Q: The target is a phosphodiesterase from a mollusc, possibly just one domain of it: MGNGSSFEQAKTVFLEINGKEEKIIFSRHTSSRDIHELIAQAANVNKHAIITLRDRNGAHVSVSPTMPQNTSANPYKVHAKDPPAPTGKI

The starting binder is a nanobody, numbered sequentially along its chain: DVQLVESGGGLVQPGGSLRLSCAASGRTLSRYAMGWFRQAPGKEREFVVAISASGSTLDAVSLEGRFTISRDNAKNTVYLQINSLRPEDTAVYYCASPGNYSGSDGFYLGNFAYWGQGTLVTVSS

A model of the two together, with the target as the first chain:
């Protein structure tokens, strides 16, 4: 057993995206930006997308490493919207 | 094609230790995250532990640090060291690798697209 091994305890967060369950994992040291990018990956949207999360009661959940862990029975509902496409550059 | 092959499963007594291997071909593991998952009879597949491309590791809280992932880039192989085995650790263990590169130390579990065939670990007295 590697008692000298460094490891971080995972937090599993269950998401509902377009009616489908998705899961992300991270630690207390994962930045809010990285967590946002994980959610964007799961939602198949741009990493700069506008993302809002709601719990089972409809309350907003902040995207942060301290966000509450949940269960598959009570996933956070994800609403993600791509930012507008850049204009004038194409 | 990316292929992942697990080995090292078997029958062990409670309190014992076991090391699983996952040899990869078609992908250089030093550039990709790797994860270990398991599926006990009648249960859904669950996350065990992962290592990022940079070498950071995350493990499931419920496993109490008994599971350690490591990587040998020269052999293109990842390992799972399982200590203090309990009967509830009986499962088929799978290694997996993501379809897309990510530099994050967190993981979207749906991104794991390549899976091995699994290796059975049985813990019984």
């Amino acid at each position: 057993m590697g008692n000298g091994s460094s490891f971080e305890q995972a937090k599993t967060v269950f998401l509902e995206i377009n009616g489908k369950e998705e899961k992300i994992i991270f630690s207390r040291h994962t930045s809010s930006r990285d967590i946002h990018e994980l959610i964007a990956q799961a939602a198949n949207v741009n990493k700069h997308a506008i993302i809002t999360l709601r719990d089972r009661n409809g309350a907003h959940v902040s995207v942060s490493p301290t966000m509450p862990q949940n269960t598959s029975a009570n996933p956070y509902k994800v609403h993600a919207k791509d930012p507008p496409a850049p204009t004038g550059k194409i | 094609d990316v292929q992942l092959v697990e080995s090292g499963g078997g029958l062990v007594q409670p309190g014992g230790s076991l090391r699983l291997s996952c040899a990869a071909s078609g992908r250089t593991l030093s550039r990709y995250a790797m994860g270990w998952f398991r599926q006990a009879p009648g249960k859904e597949r669950e996350f065990v532990v992962a290592i990022s491309a940079s070498g950071s590791t995350l493990d499931a809280v419920s496993l109490e640090g008994r599971f350690t992932i490591s990587r040998d880039n020269a052999k293109n192989t990842v390992y799972l060291q399982i200590n203090s085995l309990r009967p509830e650790d009986t499962a088929v263990y799978y290694c997996a690798s993501p379809g897309n590169y990510s530099g994050s130390d967190g993981f979207y579990l749906g991104n794991f697209a390549y899976w091995g065939q699994g290796t059975l670990v049985t813990v019984s007295s």

A: All structures and binding effects here are computed estimates, and none has been tested experimentally.

Q: Up, down, or flat: predicted binding after T57M + L109I?

A: Up, so this mutant becomes the current lead. In CDR2, threonine 57 hydrogen-bonds to the backbone of target S6. Methionine instead lies against target S5 and F7 and forms a backbone hydrogen bond with E8. In CDR3, isoleucine keeps leucine's contacts with target K23 and I25, although binder F107 loses its packing against I25. The flexible, nonpolar methionine plausibly suits the F7 ring, but neither mutation can be credited alone.

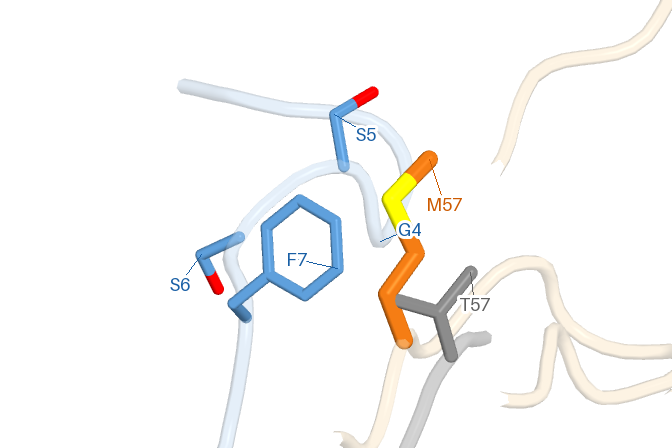
T57M is shown beside target S5, S6 and F7, with the old side chain in gray, the new one in orange and target residues in blue. Here and below, any dashes link polar atoms that lie close in one sampled model; the description keeps to bonds found in a majority of the models.

Q: Should L29F + G106S go into the affinity-maturation round?

A: No; it seems to undermine predicted binding severely, leaving no reliable bound arrangement. Binder L29, in CDR1, has no consistent target contact, while G106, in CDR3, grazes target I25, F26, T30 and L38. Even serine may crowd that spot, though the CDR1 change could also be responsible.

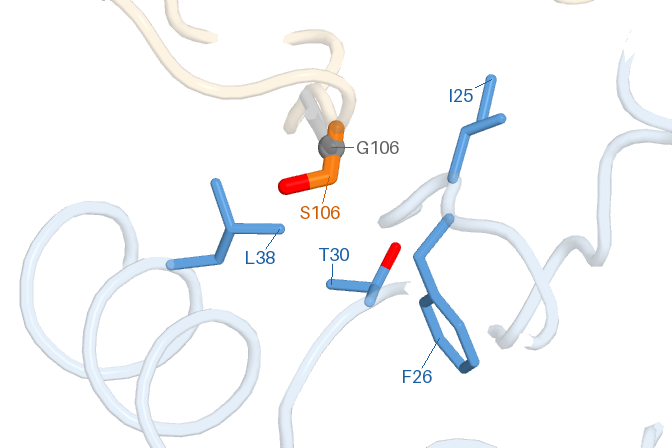
G106S is shown with target I25, F26, T30 and L38.

Q: Verdict on S54N + F107Q?

A: Strongly detrimental in the model, which cannot place this mutant with confidence. Binder S54, in CDR2, only brushes target N3, whereas F107 shares a backbone hydrogen bond with target I25. Polar glutamine may be a poor substitute for a ring in those nonpolar surroundings, but the two effects cannot be separated.

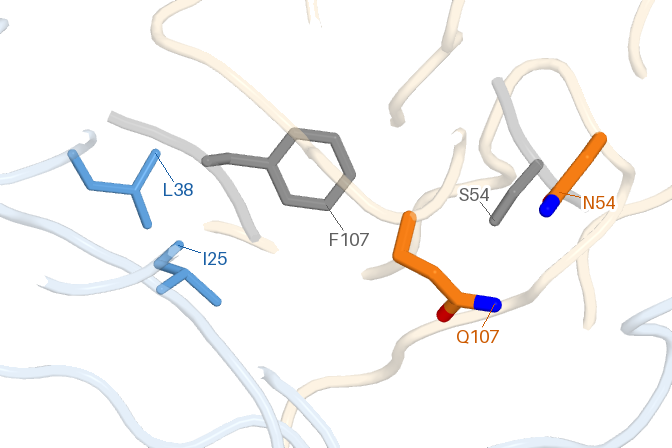
F107Q and S54N are overlaid on the earlier design's pose, with target I25 and L38.

Q: Does predicted binding go up, down, or stay flat after F107L + Y108F?

A: Sharply down. Leucine 107 keeps the backbone bond to target I25, and phenylalanine 108 still rests against target E22, I24, Q41 and A42. Without tyrosine's hydroxyl, however, the hydrogen bond to E22 is gone. That is a likely cost, although removing the ring at 107 may contribute too.

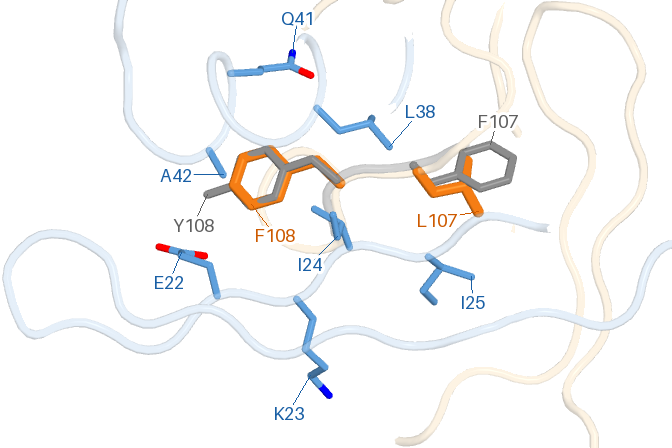
Y108F and F107L are shown with target E22, I24, I25, Q41 and A42.

Q: Should Y108A go into the maturation round?

A: No; predicted binding suffers badly, and no dependable complex emerges. Binder Y108 spans a target strand, at E22 and I24, and a helix, at Q41 and A42. Alanine can neither fill that space nor hydrogen-bond to the E22 side chain, so this single mutation suggests that the tyrosine is an anchor.

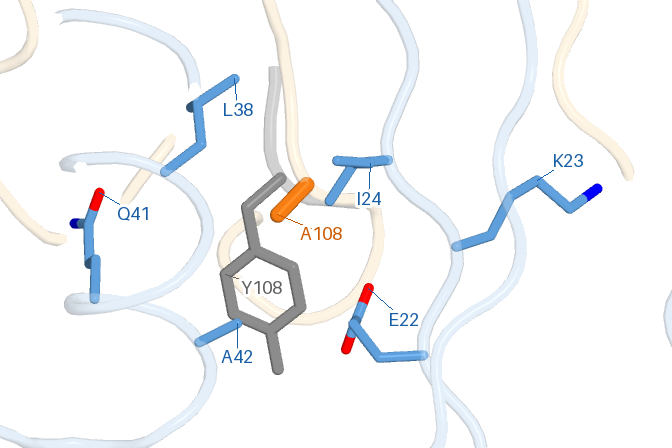
Y108A is shown with target E22, I24, Q41 and A42.

Q: Verdict on I109F?

A: Detrimental, by prediction. Phenylalanine retains the backbone bond to target K23 and the packing against K23 and I25. Nearby, binder L58 exchanges target A10 for E8, and F107 regains contact with I25. These shifts do not clearly explain the loss; a rigid ring may simply fit this strand less well than isoleucine.

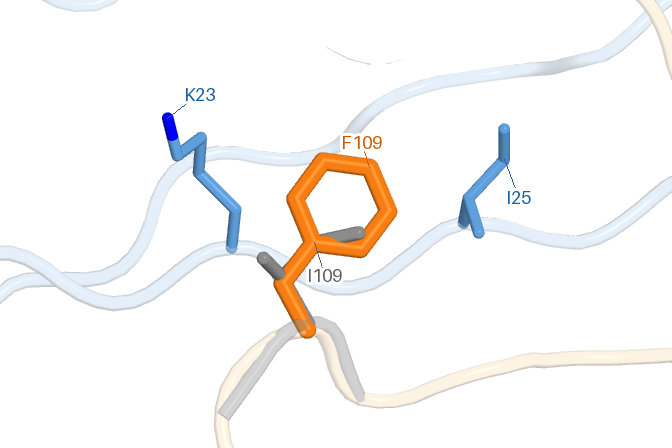
I109F is shown with target K23 and I25.

Q: Up, down, or flat: modeled binding after D105K?

A: Down. The CDR3 aspartate sits at the fringe of target T30 and D34. Lysine reaches target E8 to form a salt bridge, while binder L58 loses contact with target F26. An exposed ion pair often gains little over contact with water, and this one apparently fails to repay the rearrangement.

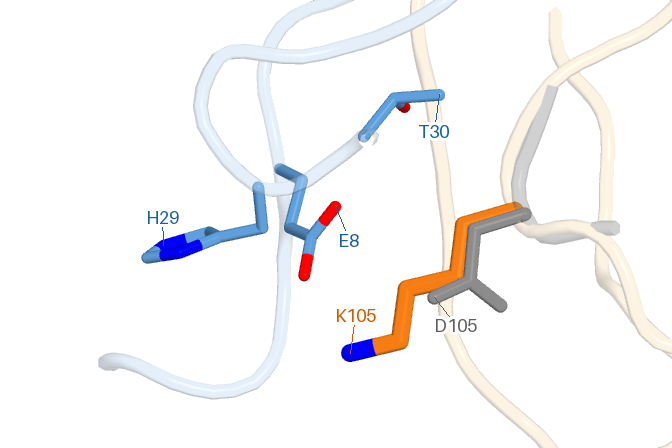
D105K is shown with target E8, H29 and T30.

Q: Should D105Y go into the maturation round?

A: No; it is predicted to weaken binding greatly. Tyrosine replaces aspartate's glancing contacts with packing against target E8 and T30, plus a hydrogen bond from its backbone to T30. Those additions do not explain the decline. Perhaps the short aspartate supports a CDR3 shape that larger residues disturb.

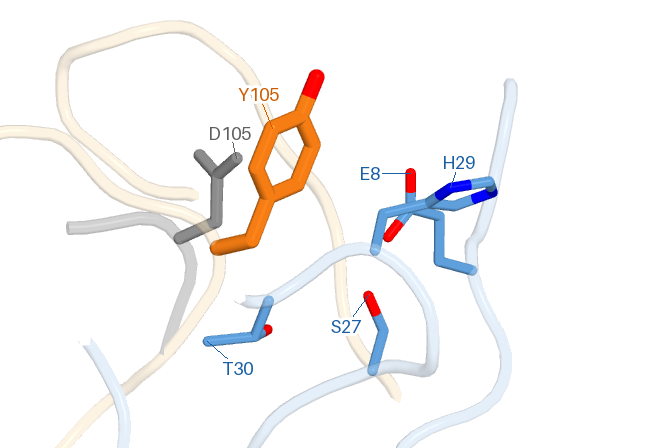
D105Y is shown with target E8, S27, H29 and T30.

Q: Verdict on G55R + L58Y?

A: Detrimental in the prediction. In CDR2, glycine 55 skims target N3 and G4, and arginine merely skims S5 and S6 instead. Tyrosine 58 meets the same target residues as leucine: A10, F26 and S27. Extra bulk or lost glycine flexibility could be the cost, but the contacts do not settle it.

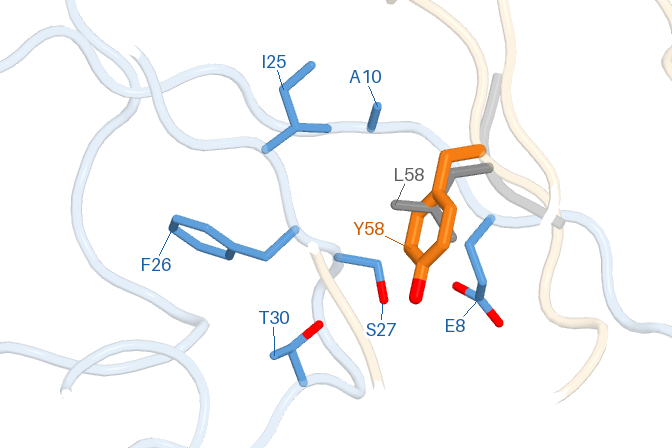
L58Y is shown with target A10, I25, F26 and S27.

Q: Is predicted binding up, down, or flat after D59R?

A: Up, and D59R joins T57M + L109I in the current lead. Both CDR2 side chains lie against target F7, and the backbone bonds to target E8 and A10 persist. A like-charge approach between binder E44 and target E21 disappears, but it also does so in some losing mutants. Replacing a negative charge with a positive one near E8 may help, although no new salt bridge appears.

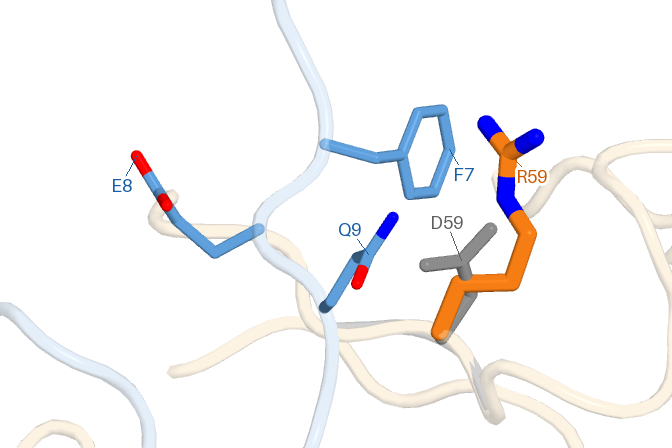
D59R is shown with target F7, E8 and Q9.

Q: Should L58K + F107W go into the maturation round?

A: No; expected binding falls steeply, with no trustworthy placement on the target. Binder L58 now nestles against target A10, I25, F26 and S27, a largely nonpolar patch where lysine's charge could be costly. Tryptophan may also be too large where binder F107 pairs with I25. Either could account for the result.

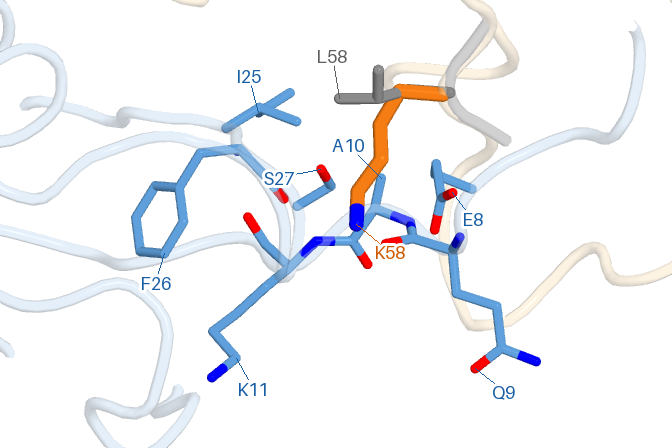
L58K is overlaid on the earlier design's pose, with target A10, I25, F26 and S27.

Q: Verdict on L58R + R59K?

A: Highly detrimental by prediction, and the bound orientation becomes uncertain. Lysine preserves the positive charge at 59, beside target F7 and E8, while arginine brings a long, charged side chain to the patch around target A10 and I25. That makes position 58 the likelier cause, though it is not isolated here.

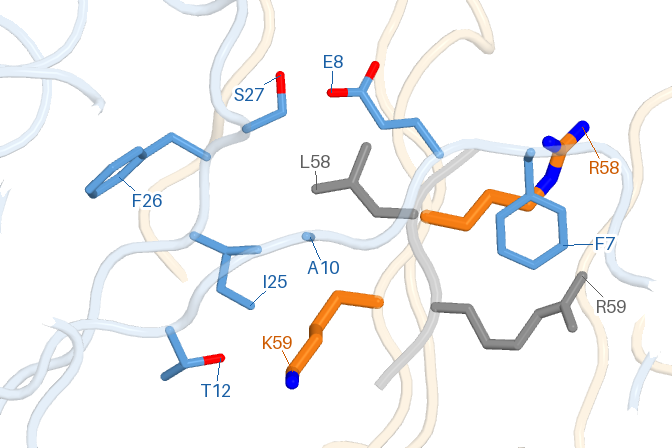
L58R and R59K are shown with target F7, E8, A10, I25 and F26.

Q: Up, down, or flat: computed binding after I109D?

A: Far down. Aspartate keeps the backbone bond and packing with target K23 and even adds a salt bridge to it, but loses contact with target I25. Nonpolar coverage of I25 appears to be worth more than pairing with the lysine's charge.

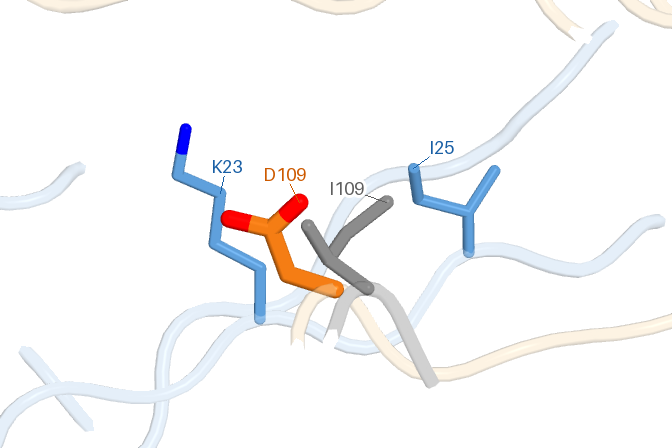
I109D is shown with target K23 and I25.

Q: Should Y108R go into the maturation round?

A: No; it seems to cut modeled binding drastically. Arginine turns the hydrogen bond with target E22 into a salt bridge and still touches I24 and A42, but loses Q41. Together with the earlier changes at 108, this suggests that the site wants both tyrosine's broad ring and its hydroxyl.

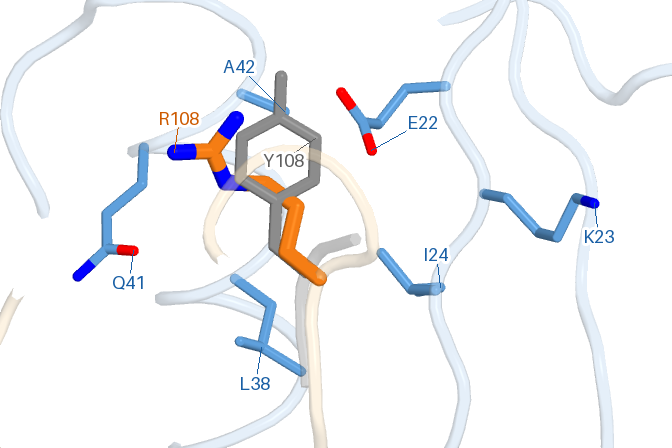
Y108R is shown with target E22, I24, Q41 and A42.

Q: Verdict on G106D + F107L?

A: Very detrimental in the model, which finds no convincing way to dock it. Aspartate introduces bulk and charge where glycine lies close to target I25, F26, T30 and L38. Leucine removes the ring from the residue whose backbone pairs with I25. F107L appears in an earlier losing pair too, so blame remains unassigned.

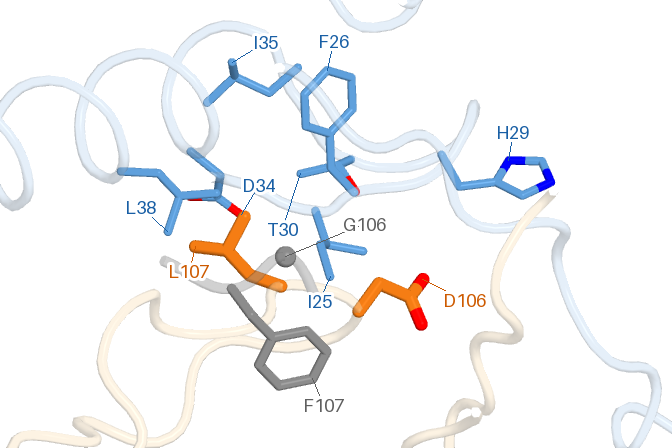
F107L and G106D are overlaid on the earlier design's pose, with target I25, F26, T30 and L38.

Q: Up, down, or flat: predicted binding after L58V?

A: Up, so the current lead now also carries L58V. The shorter valine gives up target I25, F26 and S27, keeps A10 and adds E8. Meanwhile, binder F107 settles against target I25 and binder N111 reaches target Q41. A smaller residue may let CDR3 seat better, and valine's branching suits an extended backbone like the one pairing with the target here.

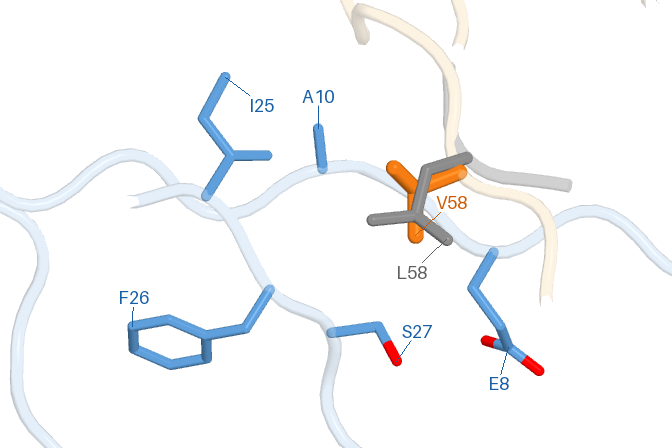
L58V is shown with target E8, A10, I25, F26 and S27.

Q: Should D105L go into the maturation round?

A: No; predicted binding drops heavily, and the model loses confidence in the complex. In the current lead, binder D105 rests against target T30 and its backbone hydrogen-bonds to target D34. Leucine would remove the like-charge pairing with D34, yet it fares poorly, again hinting that aspartate helps shape the loop.

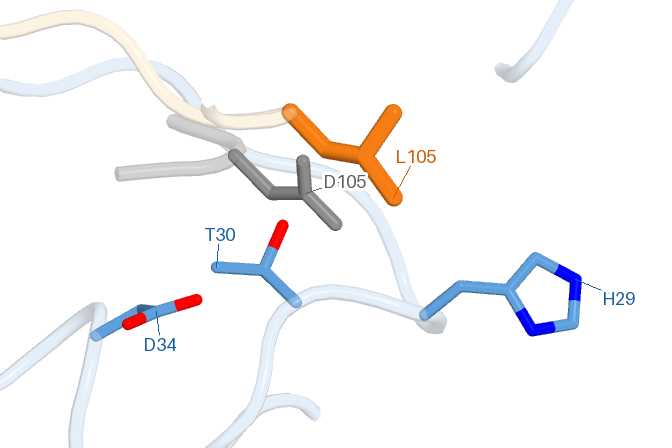
D105L is shown with target H29, T30 and D34.

Q: Verdict on G106W?

A: Severely detrimental by prediction, with no credible binding mode. The largest side chain replaces a glycine bordered by target I25, F26, T30 and L38. There is probably too little room, or the loop needs glycine's backbone freedom. Either reading also fits the pairs containing serine or aspartate here.

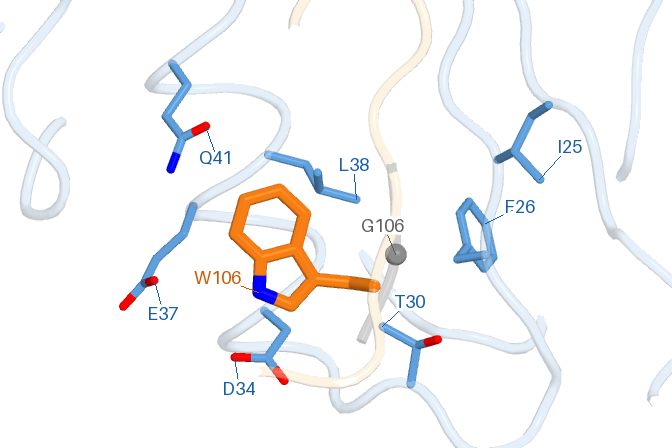
G106W is shown with target I25, F26, T30 and L38.

Q: Which design comes out best overall?

A: The one carrying T57M + L58V + D59R + L109I, which has a confidently modeled interface and is predicted to bind far better than the start: DVQLVESGGGLVQPGGSLRLSCAASGRTLSRYAMGWFRQAPGKEREFVVAISASGSMVRAVSLEGRFTISRDNAKNTVYLQINSLRPEDTAVYYCASPGNYSGSDGFYIGNFAYWGQGTLVTVSS

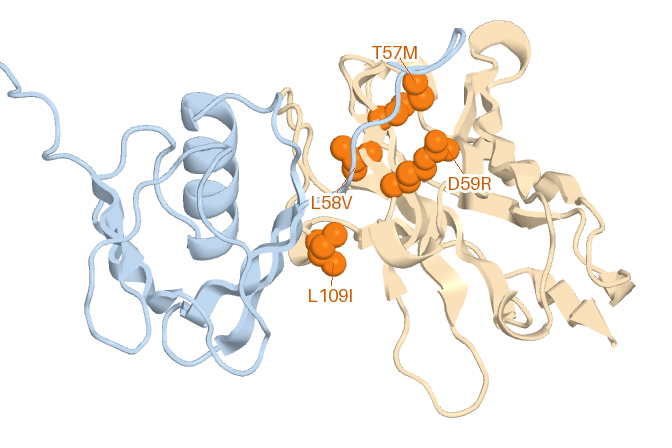
The final complex is shown with the target in pale blue, the binder in pale orange and side chains that differ from the start as orange spheres.

Q: What does this target want from a binder?

A: The predictions favor two stretches of backbone pairing, each supported by well-fitted side chains. In CDR2, positions 57 and 59 bond to the backbone at target E8 and A10. The favored residues are methionine at 57, a compact nonpolar valine at 58 and arginine rather than aspartate at 59. M57 and R59 surround target F7 together with framework V49, T68 and I69.

In CDR3, positions 107 and 109 pair with target I25 and K23. The models favor a branched aliphatic residue at 109 and tyrosine at 108, whose ring spans strand and helix while its hydroxyl bonds to target E22. Aspartate at 105 and glycine at 106 look worth keeping. So does phenylalanine at 107, although it is only ever changed in pairs.

The predictions argue against larger residues at 105 and 106, a ring at 109 and probably bulk or charge at 58. They also discourage trading packing for salt bridges, since the new ion pairs from binder positions 105, 108 and 109 all come with weaker predicted binding.